# A nanobody against a Bacillus response regulator

The surface this nanobody covers combines hydrophobic helix faces, a short stretch of strand and several polar loops. It belongs to a response regulator transcription factor from an unclassified Bacillus, possibly just one domain of it. Every structure and binding outcome here is computed rather than measured.

Target: MSKILLVDDEERMLQLLKLYLHPHGFHCYSVNSGTKAIQYLKKHAVEPVLMDVMMPEKNGWETVKEIRTFSNVPIVMLTARDQFPDIISSVENGANGHLTKPINEEQLLFHIENLIEDGHNICQMNYI

Starting nanobody: QVQLVESGGGLVQAGDSLRLACAASGITSSIRIMGWFRQAPGKEREYIARISRSRRSIYYADSVKGRYTISRDNAKNTAYLQMNSLKPEDTANYYCAASNFFGENLGEELFQYWGQGTQVTVSS

In silico complex, binder last:
Amino acid sequence: MSKILLVDDEERMLQLLKLYLHPHGFHCYSVNSGTKAIQYLKKHAVEPVLMDVMMPEKNGWETVKEIRTFSNVPIVMLTARDQFPDIISSVENGANGHLTKPINEEQLLFHIENLIEDGHNICQMNYI
Amino acid sequence: QVQLVESGGGLVQAGDSLRLACAASGITSSIRIMGWFRQAPGKEREYIARISRSRRSIYYADSVKGRYTISRDNAKNTAYLQMNSLKPEDTANYYCAASNFFGENLGEELFQYWGQGTQVTVSS
């Protein structure tokens, strides 16, 4: 069973990501803030995390940096911008991938495949 | 936490082929990209090839496209660079590099681990 954590303060984005991932056997958990993401990850195992950059109070980069104090979970950053300094910030704070909005389903799945150890087992029969 | 060791460099004639290998050790399960760079004397380092962990994301610079092939053996944690139809202009120190970060169309700055390099010299 493949569990994925979705972190985005925008409900429409969470629903879009669930729509993309559900047919491929992911059991999606979602939170709407960096603080809640950190709390969730201290208690539960997932692989991977999809982390929005632009969130109020604690942005995605700050959230990833804090997660790295206790977890090596694979993290893909989701952002409206793909300029070089934004990508470097993702790397420097410990993210493992970077996707530019609007999110393309094929590109999302391709990133997940390259992030997790067992990427060829993405589609689990439990959802079909 | 990852160490990279290149091998397979040497002196060859123009038109020859050569195969470079880059063996990774340490926490190798975290490596998502392996790539090759080269630096000729007096020139800036050139990003020439990259391959992802899935082996389905591959990049070649225009200067080597069609002549070089990158491959990866994940069981051996080794990347290979097959270099065919070598030219004197291919003479350079060749560096292996790796990253825990996956991204397409991304430059040298994303590579976190570097080998010491292996010299390739192509005589006319």

Numbering runs sequentially along each chain, without an antibody scheme. Mutations are always in the binder.

Initially, the binder's CDR3 lies across the target's helices at Phe84 to Val91 and Phe110 to Asn114, and the loop and strand at Ala95 to His98. CDR2 meets target Phe110 and Glu113 to Ile116, while CDR1 reaches target Asn96 and Leu115.

## Ser54 to Tyr, Asn100 to Arg

This mutant is predicted to be a looser binder than the starting design. In CDR2, Ser54 hydrogen-bonds to target Asn114; the bulkier tyrosine instead lies against target Leu115, Ile116 and Glu117. Position 100 in CDR3 stays peripheral. The pose shifts, and binder Arg56 loses its salt bridge to target Glu113. The lost polar contacts may outweigh the new packing.

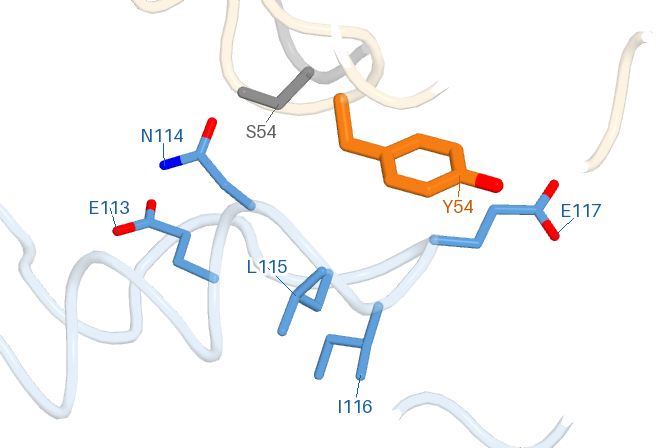
Ser54 to Tyr near target Glu113 to Glu117, with the old binder laid onto the new pose; close-ups show old side chains gray, new ones orange and target residues blue. The close-ups each come from a single predicted structure, whose polar contacts are dashed; a bond that most other predictions lack is treated as absent in the text.

## Arg32 to Ile, Leu106 to Ile

One would expect this mutant to bind about as tightly as the starting design. In CDR1, Ile32 still touches target Leu115 but lacks arginine's hydrogen bond to that backbone and its contact with target Asn96. In CDR3, position 106 lets go of target Ile87. A new salt bridge from binder Arg55 to target Asp118 may compensate.

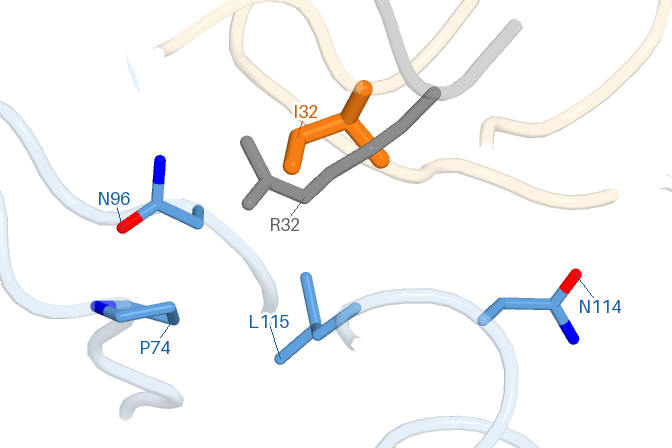
Arg32 to Ile near target Pro74, Asn96, Asn114 and Leu115.

## Ser29 to Glu, Phe101 to Met

The computed verdict is greatly reduced binding, with no reliable pose. Ser29 in CDR1 only grazes target Glu117, whereas Phe101 in CDR3 nestles among target Ile87, Ser90, Val91 and Ala95 to His98. Flexible methionine may replace that flat ring poorly, though Glu29 could also repel target Glu117.

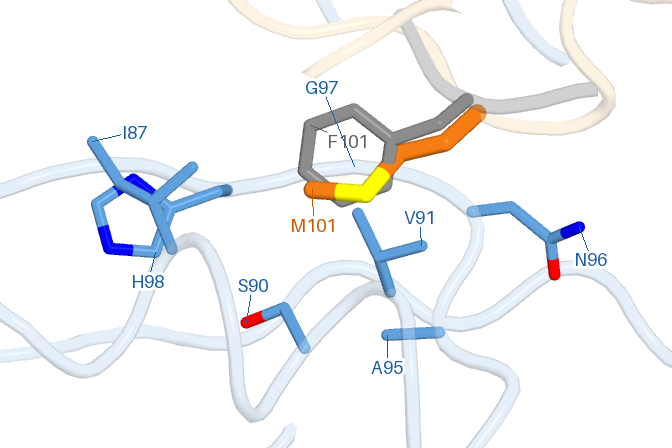
Phe101 to Met with target Ile87, Ser90, Val91 and Ala95 to His98.

## Arg53 to Pro, Asn100 to Tyr

Predicted affinity after these mutations is roughly maintained. In CDR2, Arg53's hydrogen bonds to the backbone of target Leu115 and Ile116 give way to proline resting against target Asn114. Tyr100 gains hydrogen bonds with target Val91 and Asn96, so losses and gains may cancel.

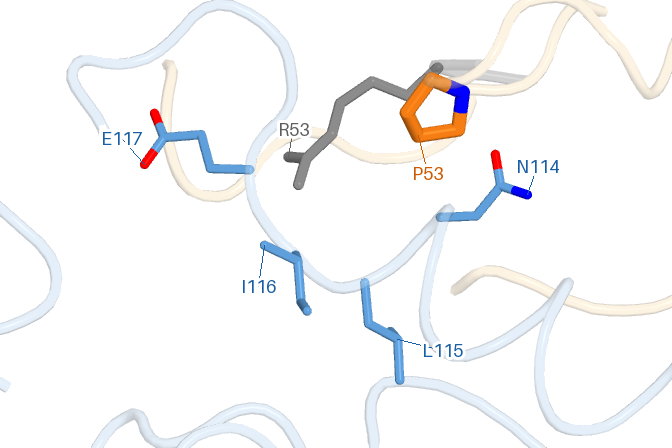
Arg53 to Pro near target Asn114 to Glu117.

## Phe102 to Thr, Glu104 to Leu

This CDR3 pair is modelled as a far looser binder than the starting design and cannot be placed confidently. Phe102 normally pairs its backbone with target Asn96 and sets its ring against target Phe110, His111 and Asn114. Glu104 merely brushes target Phe110, making the lost ring the likelier cause.

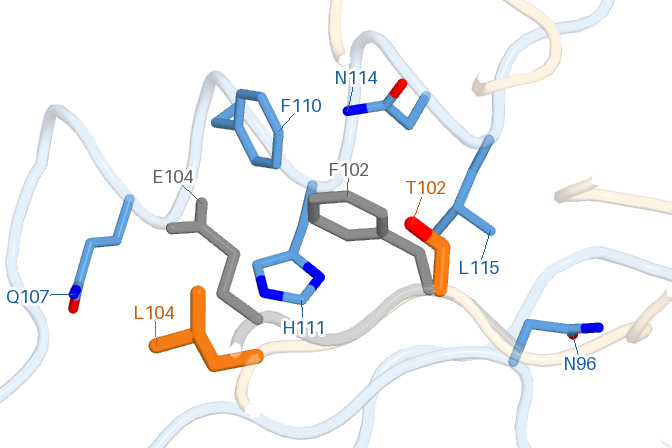
Phe102 to Thr and Glu104 to Leu near target Asn96, Phe110, His111 and Asn114.

## Ser52 to Gly, Ser54 to Gln

One would expect weaker binding from this mutant than from the starting design. Both CDR2 serines hydrogen-bond to target Asn114. Glycine has no hydroxyl to offer, and the longer glutamine bonds to the backbone of target Glu113 instead. Leaving that asparagine without these partners probably costs affinity.

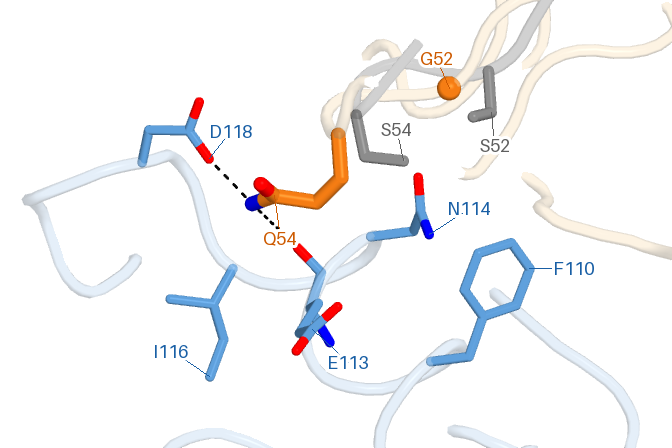
Ser52 to Gly and Ser54 to Gln near target Glu113 and Asn114.

## Arg53 to Ser, Leu110 to Val

The predicted verdict is essentially unchanged binding. Ser53 gives up arginine's bonds to the target backbone, while binder Val110 in CDR3 meets target Val91, where leucine had no stable contact. As with proline, losing Arg53 seems tolerable, at least alongside gains elsewhere.

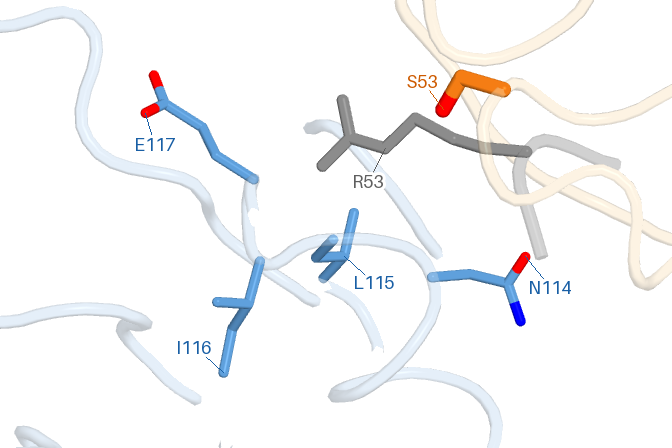
Arg53 to Ser near target Asn114 to Glu117.

## Ser54 to Leu, Arg56 to Leu

Computed affinity decreases relative to the starting design. Leu54 cannot replace serine's hydrogen bonding to target Asn114 and makes only glancing contacts. Leu56 touches target Glu113 and Tyr127, but arginine's salt bridge to Glu113 and contact with target Phe110 disappear. Two leucines seem poorly matched to this polar edge.

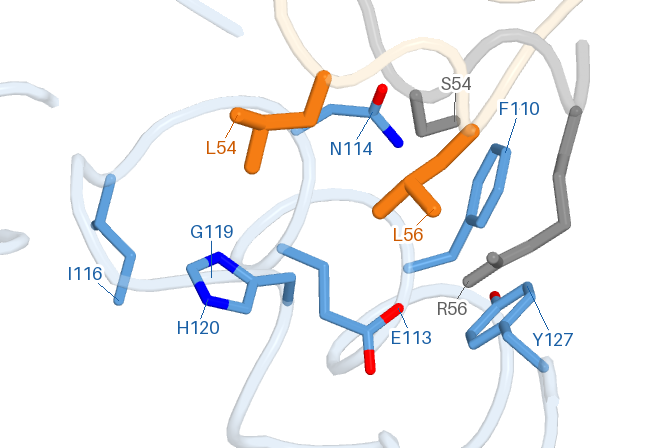
Ser54 to Leu and Arg56 to Leu near target Phe110, Glu113, Asn114 and Tyr127.

## Ser30 to Arg, Gly107 to Leu

This mutant is a tighter predicted binder than the starting design, and both mutations are carried forward. Neither original residue holds a steady contact. Arg30 now stretches from CDR1 to target Asn72, and Leu107 in CDR3 covers target Phe84 and Ile87, a natural hydrophobic match. Binder Asn105 also meets target Ile87 as binder Leu106 leaves it. Either extension of the interface could explain the gain.

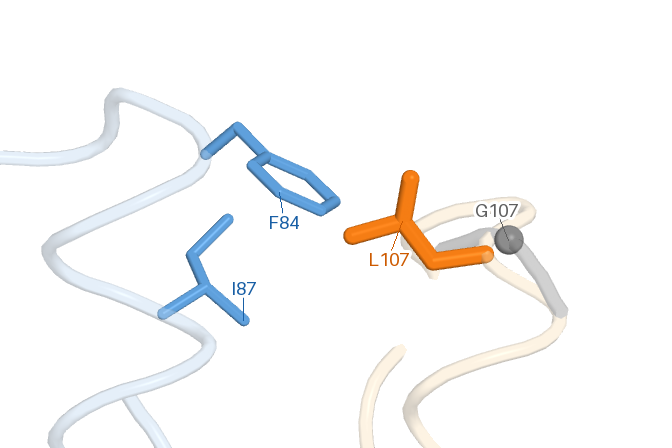
Gly107 to Leu beside target Phe84 and Ile87.

## Ser52 to Glu, Ser54 to His

One would expect this mutant to bind more weakly than the best design so far. Glu52 preserves a hydrogen bond to target Asn114, but His54 only leans against it, and binder Arg32 loses its bond to target Leu115. Glutamate may also be unwelcome near the target's acidic residues.

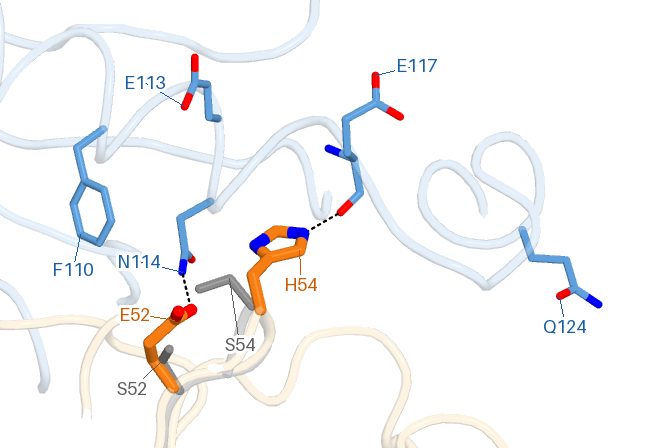
Ser52 to Glu and Ser54 to His near target Glu113, Asn114 and Glu117.

## Arg53 to His, Asn105 to Ile

The modelled verdict is reduced binding against the best design so far. Position 53 only skims the target with either side chain, and position 105 touches target Ile87 either way. These contacts explain little, although binder Leu107 loses target Ile87 and binder Arg56 loses target Phe110.

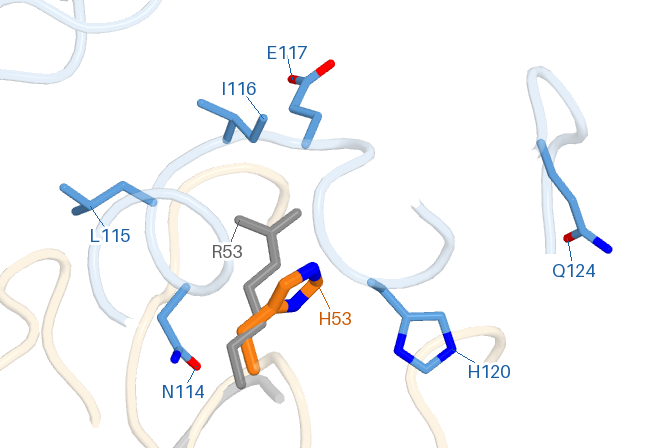
Arg53 to His near target Asn114 to Glu117.

## Arg32 to Phe, Ile33 to Leu

Predicted affinity increases over the best design so far, and both CDR1 mutations are kept. Phe32 forfeits the hydrogen bond to target Leu115 but spans target Pro74, Asn96 and Leu115, a largely nonpolar surface suited to a ring. Binder Arg30 gains a bond to the backbone of target Asn72. Position 33 has no lasting target contact before or after, though it could help indirectly.

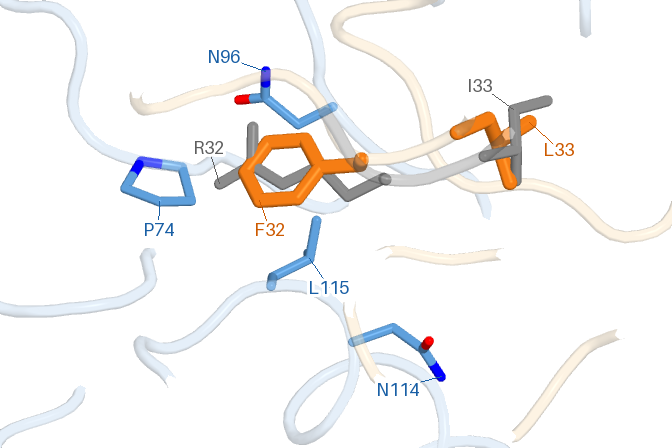
Arg32 to Phe and Ile33 to Leu near target Pro74, Asn96 and Leu115.

## Phe101 to Gln, Phe102 to Thr

This mutant is computed to be a far looser binder than the best design so far. Gln101 hydrogen-bonds to target Ser90 and Ala95 but abandons target Ile87, Gly97 and His98. Thr102 keeps the backbone pairing with target Asn96 yet trades target Phe110, His111 and Asn114 for Leu115. Polar bonds apparently cannot replace the rings' packing.

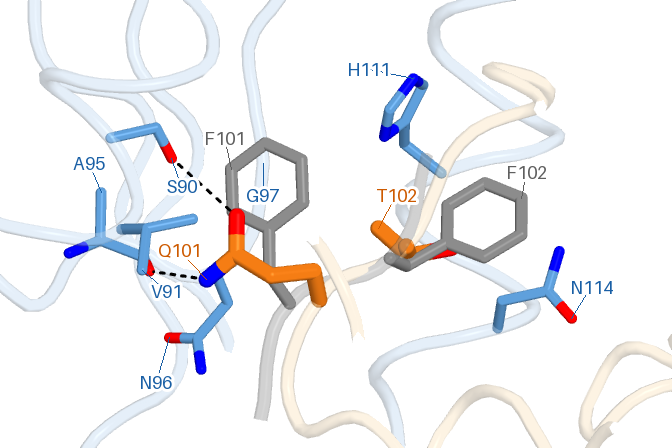
Phe101 to Gln and Phe102 to Thr near target Ser90, Asn96, His111 and Asn114.

## Ser54 to Tyr, Asn100 to Arg

One would expect this mutant to bind more tightly than the best design so far, so both mutations stay. Tyr54 gives up serine's hydrogen bond but remains against target Asn114 while covering Leu115 to Glu117. Arg100 retains asparagine's backbone bond to target Asn96. Binder Arg56 switches its salt bridge from target Glu113 to Asp118.

This same pair lowers predicted binding in the starting design. Here Ser54 has already lost its backbone bond to target Asn114, so the exchange may cost less.

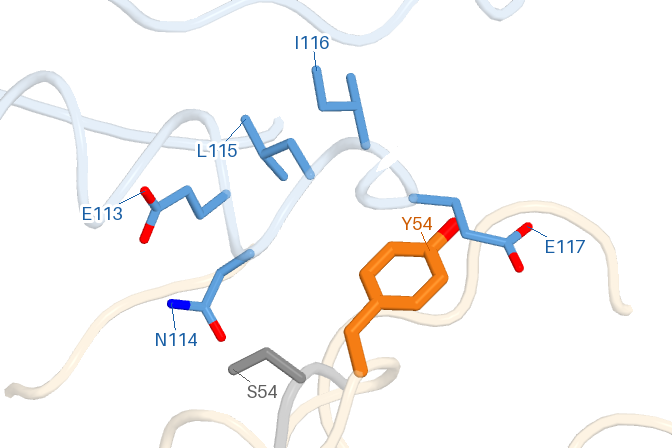
Ser54 to Tyr beside target Glu113 to Glu117.

## Tyr54 to Arg, Phe101 to Trp

The predicted verdict is greatly reduced binding against the best design so far. Arg54 swaps tyrosine's broad coverage for hydrogen bonds to the backbone of target Glu113 and Ile116, and binder Arg56 loses its salt bridge. Trp101 keeps phenylalanine's neighbours and adds target Ala95. Its larger ring may fit poorly, but the contacts do not settle the cause.

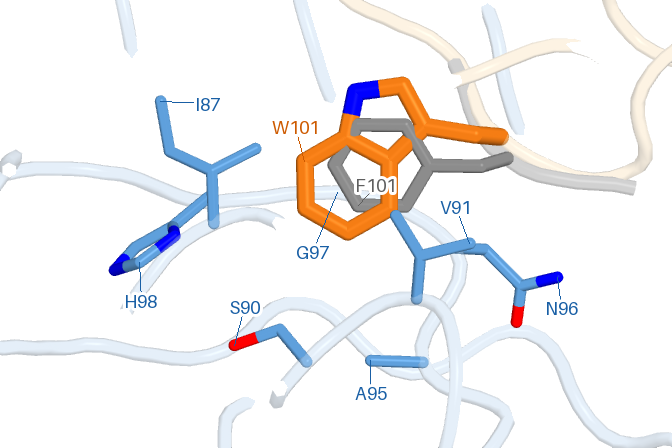
Phe101 to Trp among target Ile87, Ser90, Val91 and Ala95 to His98.

## What this target wants from a binder

The best design overall carries Arg30, Phe32, Leu33, Tyr54, Arg100 and Leu107. It is predicted to bind far better than the start, with a confidently modelled interface.

Final nanobody: QVQLVESGGGLVQAGDSLRLACAASGITSRIFLMGWFRQAPGKEREYIARISRYRRSIYYADSVKGRYTISRDNAKNTAYLQMNSLKPEDTANYYCAASRFFGENLLEELFQYWGQGTQVTVSS

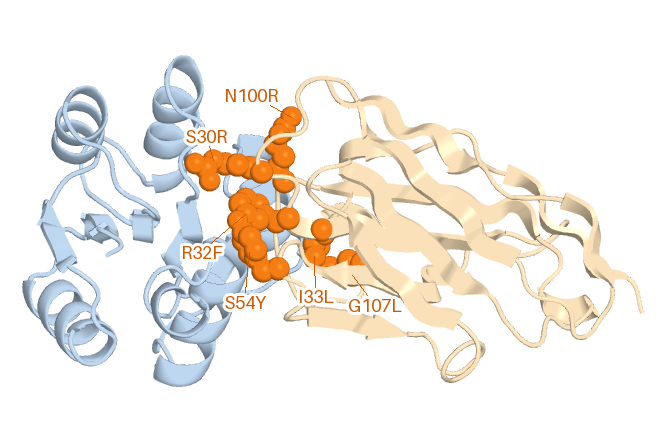
The final complex, with the target pale blue, the binder pale orange and side chains that differ from the start as orange spheres.

The predictions favor a core of binder Phe101, against target Ile87, Val91 and Asn96 to His98, and binder Phe102, against target Phe110, His111 and Asn114. Around it, they favor an aromatic ring at binder position 32 over target Pro74 and Leu115, and a hydrophobic side chain at 107 beside target Phe84.

At the polar rim, the models favor binder Arg30 near target Glu47 and Asn72, Arg56 near target Glu113 and Asp118, and Ser52 bonded to target Asn114. Position 54 suits serine or, in the later background, tyrosine; position 53 appears more forgiving.

Avoid replacing either core phenylalanine or making CDR2 greasy with leucines, since those mutants are all predicted to bind more weakly. Because mutations come in pairs, each individual preference remains an inference.